The starting design is a 76-residue minibinder, and its target is an aminoglycoside phosphotransferase (APT) family kinase protein from Actinomycetes, or possibly one domain of it.

Target sequence: MAELVRELHDLTAASALAGSREVVCHNDLASRNTVYRDSGDGSYLPVAFIDWDLAGPGSRIHDVAYLCWQFVIGDPDRPDPITAGKQLRLICDAYGLSERTDLLPAIMACQDRNWRQIEASANAGDEVSQRLRDLGAVRTGQATYQWTATHQHEIERVLG

Starting design: MRRFMFFFRAETSKGKKIVLILIDGDGEVSPILSEGLDEAEKKELKEKIKEAIDSIDDDMTEEEYAEKFMEVVAKF

Folding the sequences together gives this model.
């Protein structure tokens, strides 16, 4: 997936669609928004992204951080910090992200923005967001953020 | 009409092709390509995507749209 994200970013760089920003960001990268196809050797490879409602001009690291959040740190069976760092390194290597200093802060920004957005929408009367809050989504988002912050330096030592 | 983007990679006997297709609020198709299509192929792709759009009914999902567009691109 990370290689396909890099190809999207390179295609949109310096384009009118990116405006004055680096690239076009998808802003909602997840398996549910990815089309896979049989590669002919028994593996399924990502070949397309769908659901572009949130897309817009942005920075490369924003989509990379979102991907890391959705596929590594947001996993229900979240790995230990060393394993998480290795998985983030694999994503960064596949994308070609050499400057990684801001990656963990960008991931935490995604986590923080997500739970705050759920809370704000619920306060504004959105019934879906109210149900998510009632099921504990704000508390879970805050806890996941705190886990990431607590283990940030350990993860970063492995990430490189 | 809402603005839509589709981004996908197609592999052909001639090599990989990466395509971003923008459909604006007026229904205008603007294929953005990284490599592998010449100008005649880009024109044909635009025409075939417009044909595919004209055949879409109101109850198709975004996945079904993407699959239809990927079928079109795979022939190039």
């Amino acid at each position: 997936m990370a290689e396909l994200v890099r190809e999207l970013h390179d295609l949109t760089a310096a384009s009118a669609l990116a405006g004055s920003r680096e690239v076009v960001c998808h802003n909602d990268l997840a398996s549910r928004n990815t089309v896979y196809r049989d590669s002919g050797d028994g593996s399924y490879l990502p070949v397309a992204f769908i659901d572009w409602d949130l897309a817009g001009p942005g920075s490369r690291i924003h989509d990379v951080a979102y991907l890391c959040w959705q596929f590594v740190i947001g996993d229900p069976d979240r790995p230990d910090p060393i394993t998480a760092g290795k998985q983030l390194r694999l994503i960064c290597d596949a994308y070609g992200l050499s400057e990684r200093t801001d990656l963990l802060p960008a991931i935490m920004a995604c986590q923080d923005r997500n739970w705050r957005q759920i809370e704000a929408s619920a306060n504004a009367g959105d019934e879906v967001s109210q149900r998510l809050r009632d099921l504990g989504a704000v508390r879970t988002g805050q806890a996941t953020y705190q886990w990431t912050a607590t283990h940030q330096h350990e993860i970063e030592r492995v990430l490189g | 009409m809402r603005r839509f983007m589709f981004f996908f990679r197609a592999e052909t006997s001639k090599g990989k092709k990466i395509v971003l297709i923008l459909i604006d609020g007026d229904g205008e198709v603007s294929p953005i390509l990284s490599e592998g299509l010449d100008e005649a192929e880009k024109k044909e792709l635009k025409e075939k995507i417009k044909e595919a759009i004209d055949s879409i009914d109101d109850d198709m999902t975004e996945e079904e749209y993407a699959e239809k567009f990927m079928e079109v691109v795979a022939k190039f």

The binder lays its first strand alongside a target strand, with backbone hydrogen bonds from binder Phe7 to target Phe49 and from binder Arg9 to target Val47. Its side chains reach a target helix running through Leu4, Glu7, Leu8 and Leu11, and a target loop from Ile50 to Asp53. The binder's second helix also meets that loop. Every structure and every effect on binding described here comes from computer prediction, with no laboratory measurement behind it.

What does a charge reversal, E63K, do in the binder's second helix, where Glu63 only grazes target Ile50? The variant is predicted to bind better and becomes the incumbent, the design to beat. Lys63 rests against target Val35, and neighbouring binder Glu62 no longer sits close to target Asp53. Less negative charge near that acidic loop is a plausible reason.

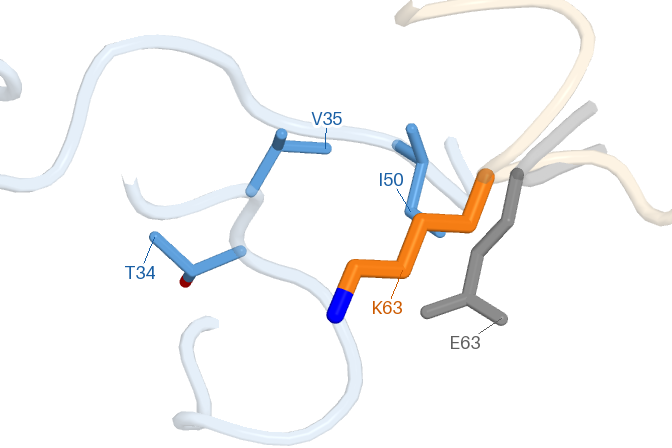
E63K with target Thr34, Val35 and Ile50, showing the old side chain in gray, the new one in orange and target residues in blue. The close-ups each come from a single predicted structure, whose polar contacts are dashed; the description keeps to bonds found in a majority of the models.

How does a hydroxyl fare on the binder's first strand, with F7Y? Phe7 nestles among target Leu4, Glu7, Leu8, Leu11, Phe49 and Trp52. Predicted affinity decreases sharply, and the incumbent stays. The variant has no reliable docked position to inspect, but burying a polar group in this mostly oily pocket is probably costly.

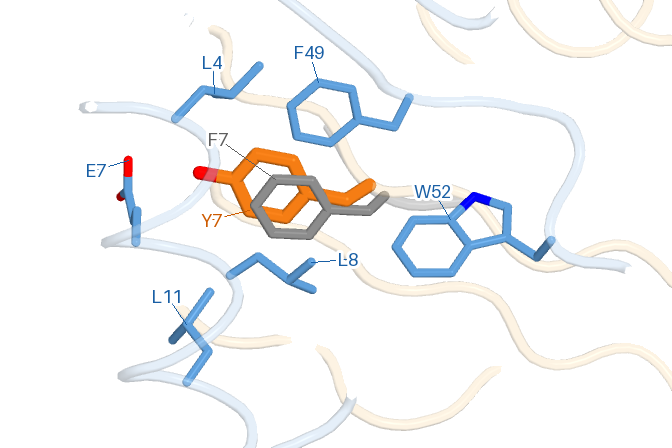
F7Y with target Leu4, Glu7, Leu8, Leu11, Phe49 and Trp52.

What happens with L33S in the binder's third strand, where Leu33 leans on target Leu11? The mutation scores far below the incumbent and is dropped. The model cannot place this binder with confidence either. Serine is both smaller and more polar than leucine, and this round alone cannot separate the two effects.

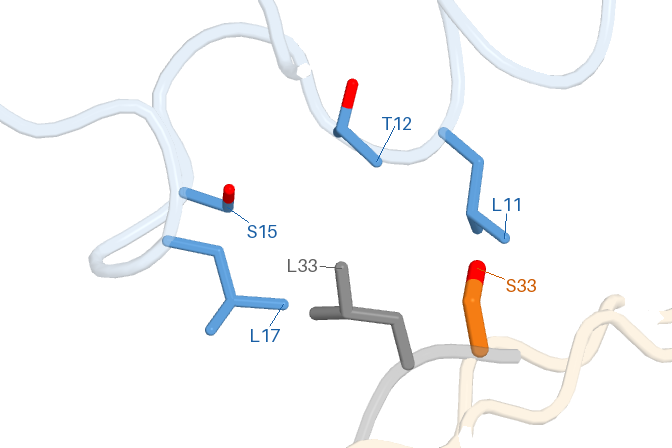
L33S overlaid on the incumbent's pose, with target Leu11, Thr12, Ser15 and Leu17.

What of A10E+I18L+I32L, a mutation in each of the binder's first three strands? Ala10 has no lasting contact, Ile18 touches target Glu7 and Leu11, and Ile32 brushes target Leu17. The combination outperforms the incumbent in silico and replaces it.

Glu10 forms a salt bridge with target Arg37, Leu18 keeps only target Glu7, and Leu32 drifts out of contact. Binder Phe6, Leu20 and Leu33 pick up target Ile50, Trp52 and Leu17 respectively, while binder Lys63 leaves target Val35. The new charge pair may help, but the credit belongs to the group.

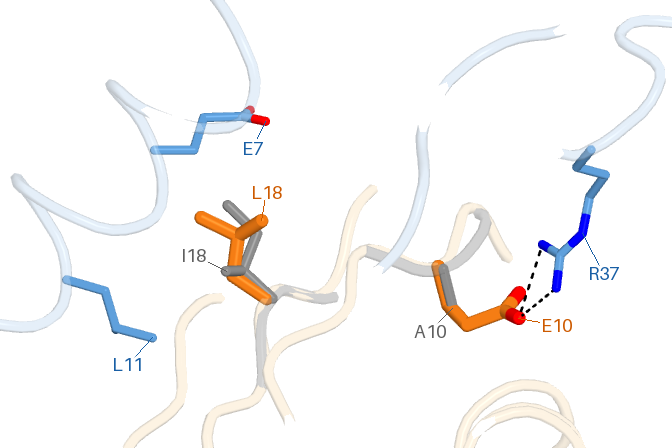
I18L and A10E with target Glu7, Leu11 and Arg37.

Where does R3I+P31I+E62Q lead? Binder Arg3, in a loop, has no steady partner, and Pro31, in the third strand, lies on target Leu17. Binder Glu62 touches target Ile50 and hydrogen-bonds to the backbone of target Asp51, close to that residue's like charge. The trio is predicted to bind worse and is set aside.

Gln62 keeps the hydrogen bond and removes the repulsion, but loses target Ile50, as does binder Phe6. Neither new isoleucine engages the target, and binder Leu32 takes over target Leu11 and Thr12 from Leu33. Lost packing may outweigh the charge relief, though no single mutation can be blamed.

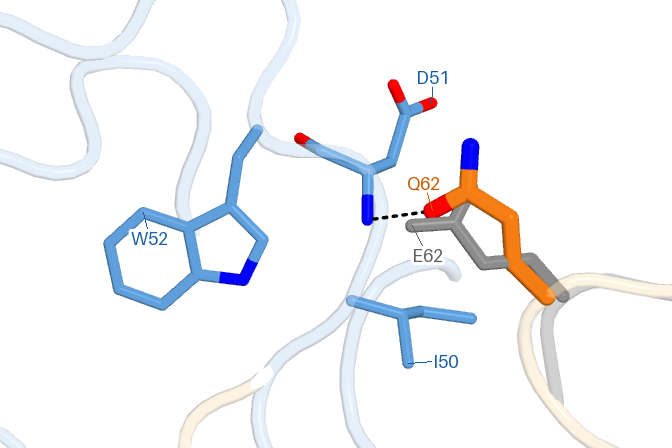
E62Q with target Ile50, Asp51 and Trp52.

How does M70I play out in the binder's second helix, where Met70 now rests on target Val47? It is far inferior by the score, so methionine stays. Ile70 contacts target Val35 instead. Isoleucine branches right beside the backbone, which may suit both the helix and the reach toward target Val47 poorly.

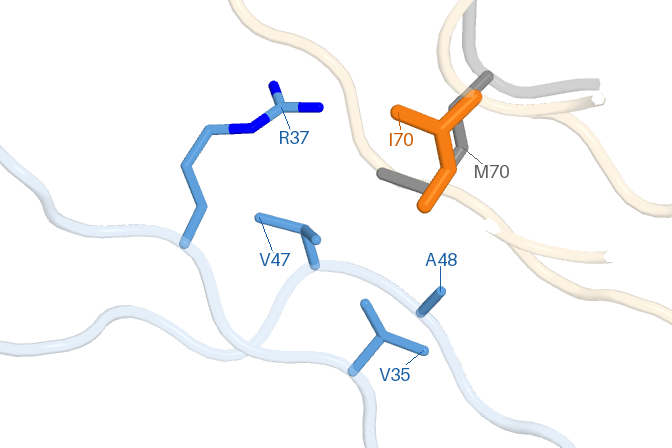
M70I with target Val35, Arg37, Val47 and Ala48.

What about D38S, at a binder loop residue with no stable target contact? Predicted affinity decreases, and Asp38 is retained. Ser38 makes no contact either, so the interface offers no explanation. An effect on the binder's own loop is possible.

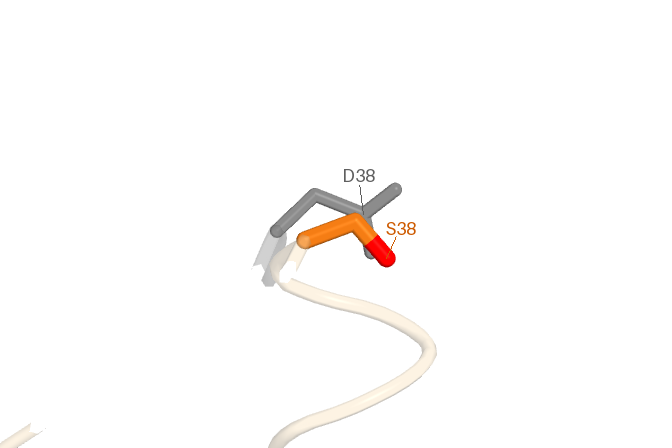
D38S, with no target residue near enough to be drawn.

What follows from F8L+D26N? Binder Phe8, on the first strand, presses on target Ala48, while binder Asp26 sits in a loop without a target partner. The pair scores above the incumbent and is carried forward. Leu8 only skims target Val47 and Ala48, and Asn26 stays clear. A smaller side chain might let the paired strands settle more comfortably, although the two mutations are not separated here.

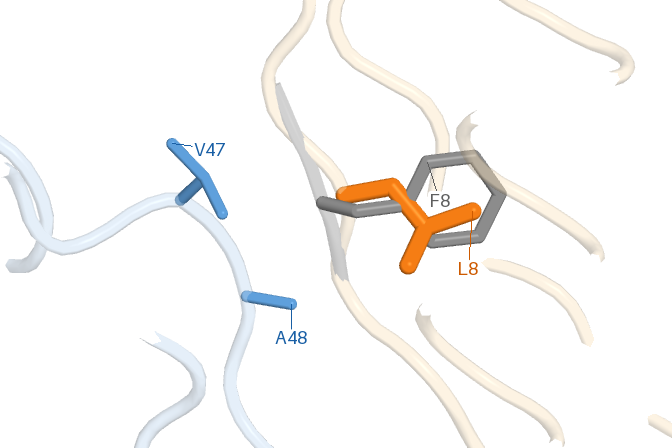
F8L with target Val47 and Ala48.

And L33A, now that binder Leu33 touches target Leu11, Thr12, Ser15 and Leu17? This variant is predicted to bind better and takes over as the incumbent. Ala33 keeps only target Leu11, so bulk is evidently dispensable. Serine's earlier result may therefore reflect its polarity beside that leucine more than its size, though the surrounding sequence has changed since.

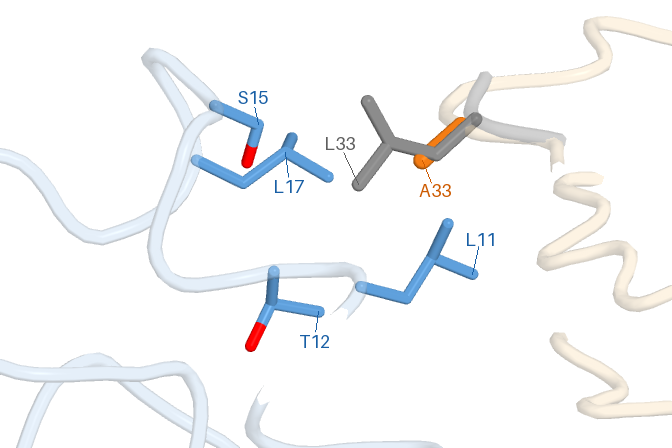
L33A with target Leu11, Thr12, Ser15 and Leu17.

What does E10Y do, given that binder Glu10 pairs with target Arg37? It underperforms in silico and is discarded. Tyr10 finds no steady partner, binder Arg9 and Leu32 lose their packing on target Glu7 and Leu17 respectively, and binder Glu62 comes near the like charge of target Asp51. The result suggests that the salt bridge is worth having.

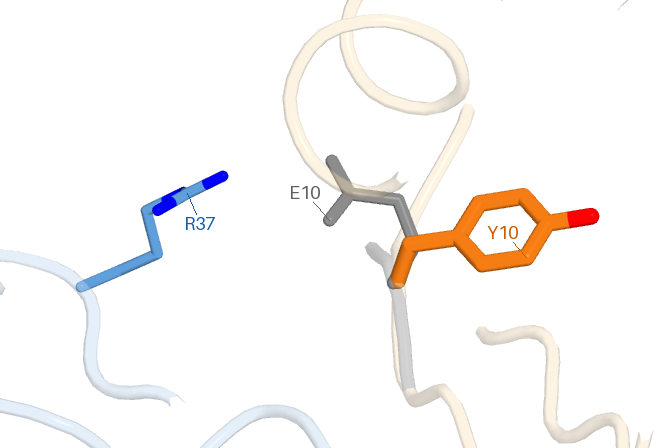
E10Y with target Arg37.

What if L8F restores the ring where binder Leu8 lightly touches target Val47 and Ala48? Predicted affinity decreases steeply, so leucine remains. Phe8 sits on target Ala48 again, while binder Arg9 stops packing against target Glu7. The ring may nudge the strand out of its best position. With Asn26 unchanged, this round shows that leucine is favored at position 8 in its own right.

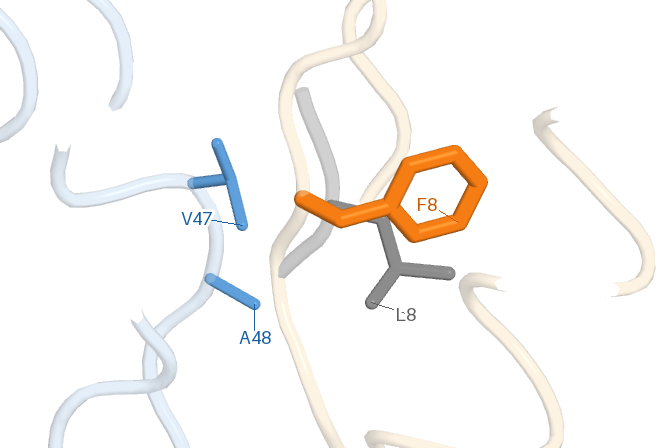
L8F with target Val47 and Ala48.

How does L18S fare in the binder's second strand, where Leu18 lies against target Glu7? The variant scores below the incumbent and goes no further. Ser18 merely brushes target Leu11, and binder Lys63 is off target Val35. Serine is probably too short to cover the carbon portion of the target's glutamate.

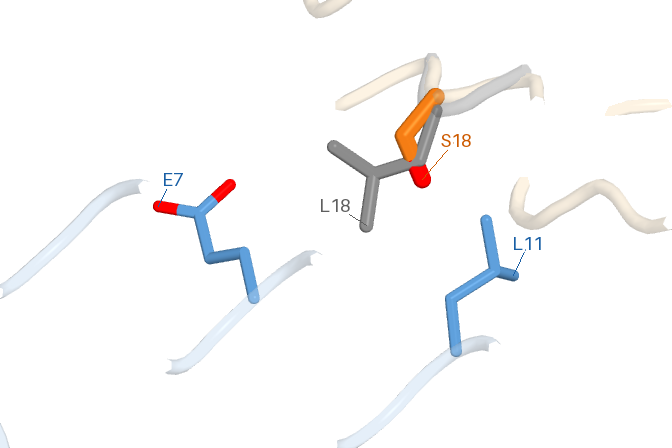
L18S with target Glu7 and Leu11.

What comes of E35K+E62L? Binder Glu35, in the third strand, grazes target Leu11, and binder Glu62 touches target Ile50 and bonds to the backbone of target Asp51. The pair is inferior by the score and is not kept.

Lys35 grazes the same leucine, but Leu62 cannot make the hydrogen bond and hardly reaches target Ile50. Binder Arg9 also loses its packing on target Glu7. Both replacements at position 62 weaken the contact with target Ile50, a possible common cause, but neither is tested alone.

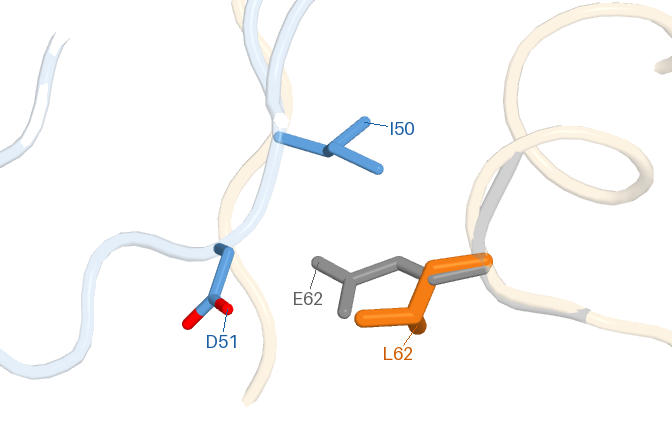
E62L with target Ile50 and Asp51.

What is the effect of K16I, when Lys16 on the binder's second strand forms a salt bridge with target Glu7? Predicted affinity is essentially unchanged, and the incumbent holds. Ile16 makes only glancing contact with that glutamate. This bridge appears expendable, perhaps because binder Arg9 pairs with the same charge.

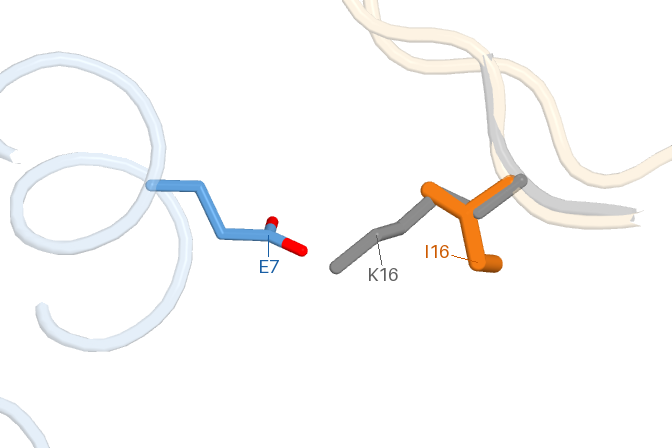
K16I with target Glu7.

What happens, then, with R9Y? Binder Arg9 lies against target Leu4 and Glu7, forms a salt bridge with the latter, and shares a backbone hydrogen bond with target Val47. The mutant is predicted to bind worse, so arginine stays. Tyr9 preserves the backbone bond and touches target Leu4 and Val47, but gives up target Glu7. Arginine's combination of reach and charge seems to matter more than the lysine's bridge.

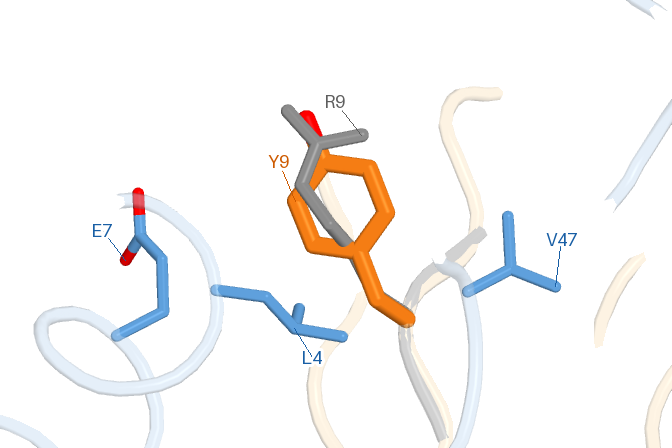
R9Y with target Leu4, Glu7 and Val47.

How do P31I+I49L+M60A+M70L act together? Binder Pro31 in the third strand, Ile49 in the first helix and Met60 in a loop have no steady target contact at this stage, while Met70 rests on target Val47. The set is superior by the score and becomes the incumbent.

Leu70 keeps target Val47, unlike the earlier isoleucine, and the other new residues remain unengaged. Binder Lys63 lets go of target Val35. The contacts do not explain the gain, which could come from the binder's own fold. P31I also appeared in a losing combination, so its individual value is unknown.

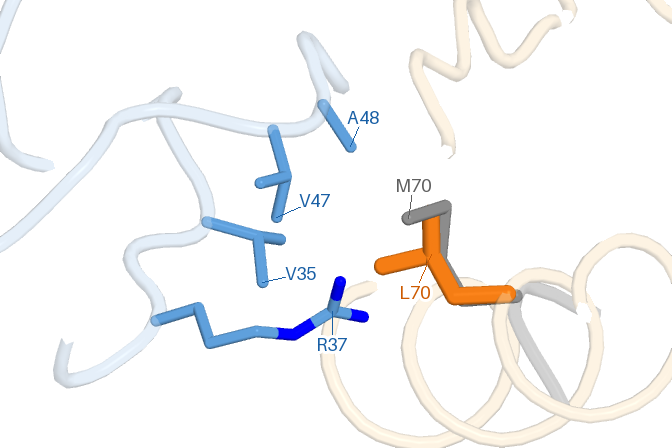
M70L with target Val35, Arg37, Val47 and Ala48.

What does F7Y+K16R+E35V do to this incumbent? Binder Phe7 occupies its pocket between the target's helix, Phe49 and Trp52, binder Lys16 pairs with target Glu7, and binder Glu35 skims target Leu11. The combination underperforms in silico and is left behind.

This time Tyr7 is placed in the pocket, hydrogen-bonding to the backbone of target Leu4 and Leu8. However, it loses target Glu7, and binder Met5 loses its backbone hydrogen bond to target Trp52. Arg16 and Val35 behave like their predecessors. Tyrosine is the likeliest cause given its earlier result, although it is not isolated here.

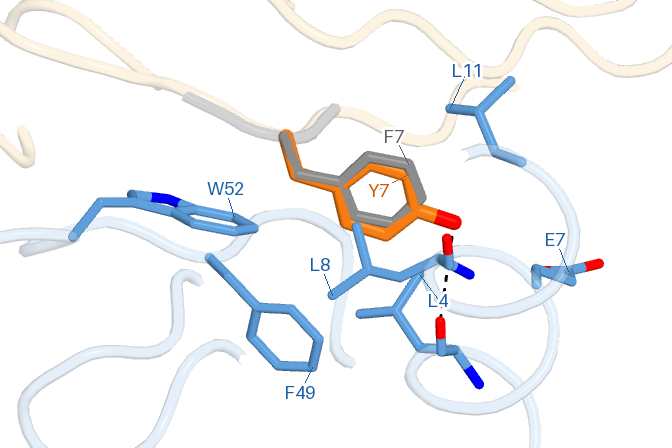
F7Y with target Leu4, Glu7, Leu8, Leu11, Phe49 and Trp52.

The best design overall carries F8L+A10E+I18L+D26N+P31I+I32L+L33A+I49L+M60A+E63K+M70L. It is predicted to bind far better than the starting design, with a confidently modelled interface.

Final design: MRRFMFFLREETSKGKKLVLILIDGNGEVSILASEGLDEAEKKELKEKLKEAIDSIDDDATEKEYAEKFLEVVAKF

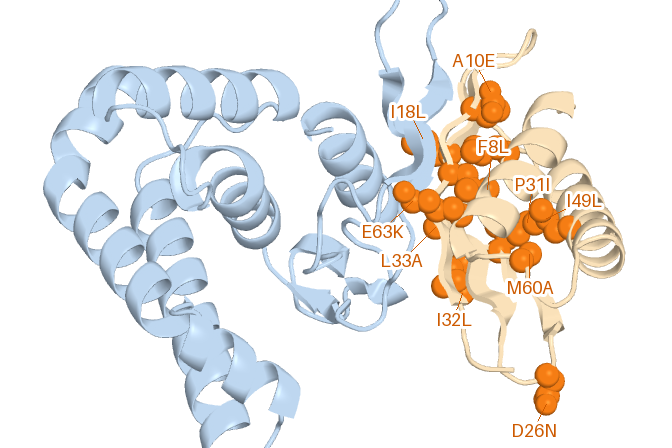
The whole final complex, with the target in pale blue, the binder in pale orange and the side chains that differ from the start as orange spheres.

So what does this target want from a binder? The predictions favor a first strand paired with target Val47 and Phe49, with phenylalanine at binder position 7 filling the hydrophobic pocket. Along that strand they favor a modestly sized leucine at 8, arginine at 9 for target Glu7, and glutamate at 10 for target Arg37. Binder Met5 and Leu20 cover target Trp52, binder Phe6 meets target Ile50, and binder Arg2 pairs with target Asp53, though these are not individually tested.

Around this core, the predictions favor leucine at binder position 18 against target Glu7 and a small nonpolar alanine at 33 against target Leu11. In the second helix they favor lysine at 63, which in the final design touches target Ile50 and bonds to the backbone of target Thr34, along with leucine or methionine at 70 on target Val47 and, less certainly, glutamate at 62. Position 16 can do without its charge. The binder choices they disfavor are tyrosine at 7, 9 or 10, phenylalanine at 8, serine at 18, 33 or 38, and isoleucine at 70.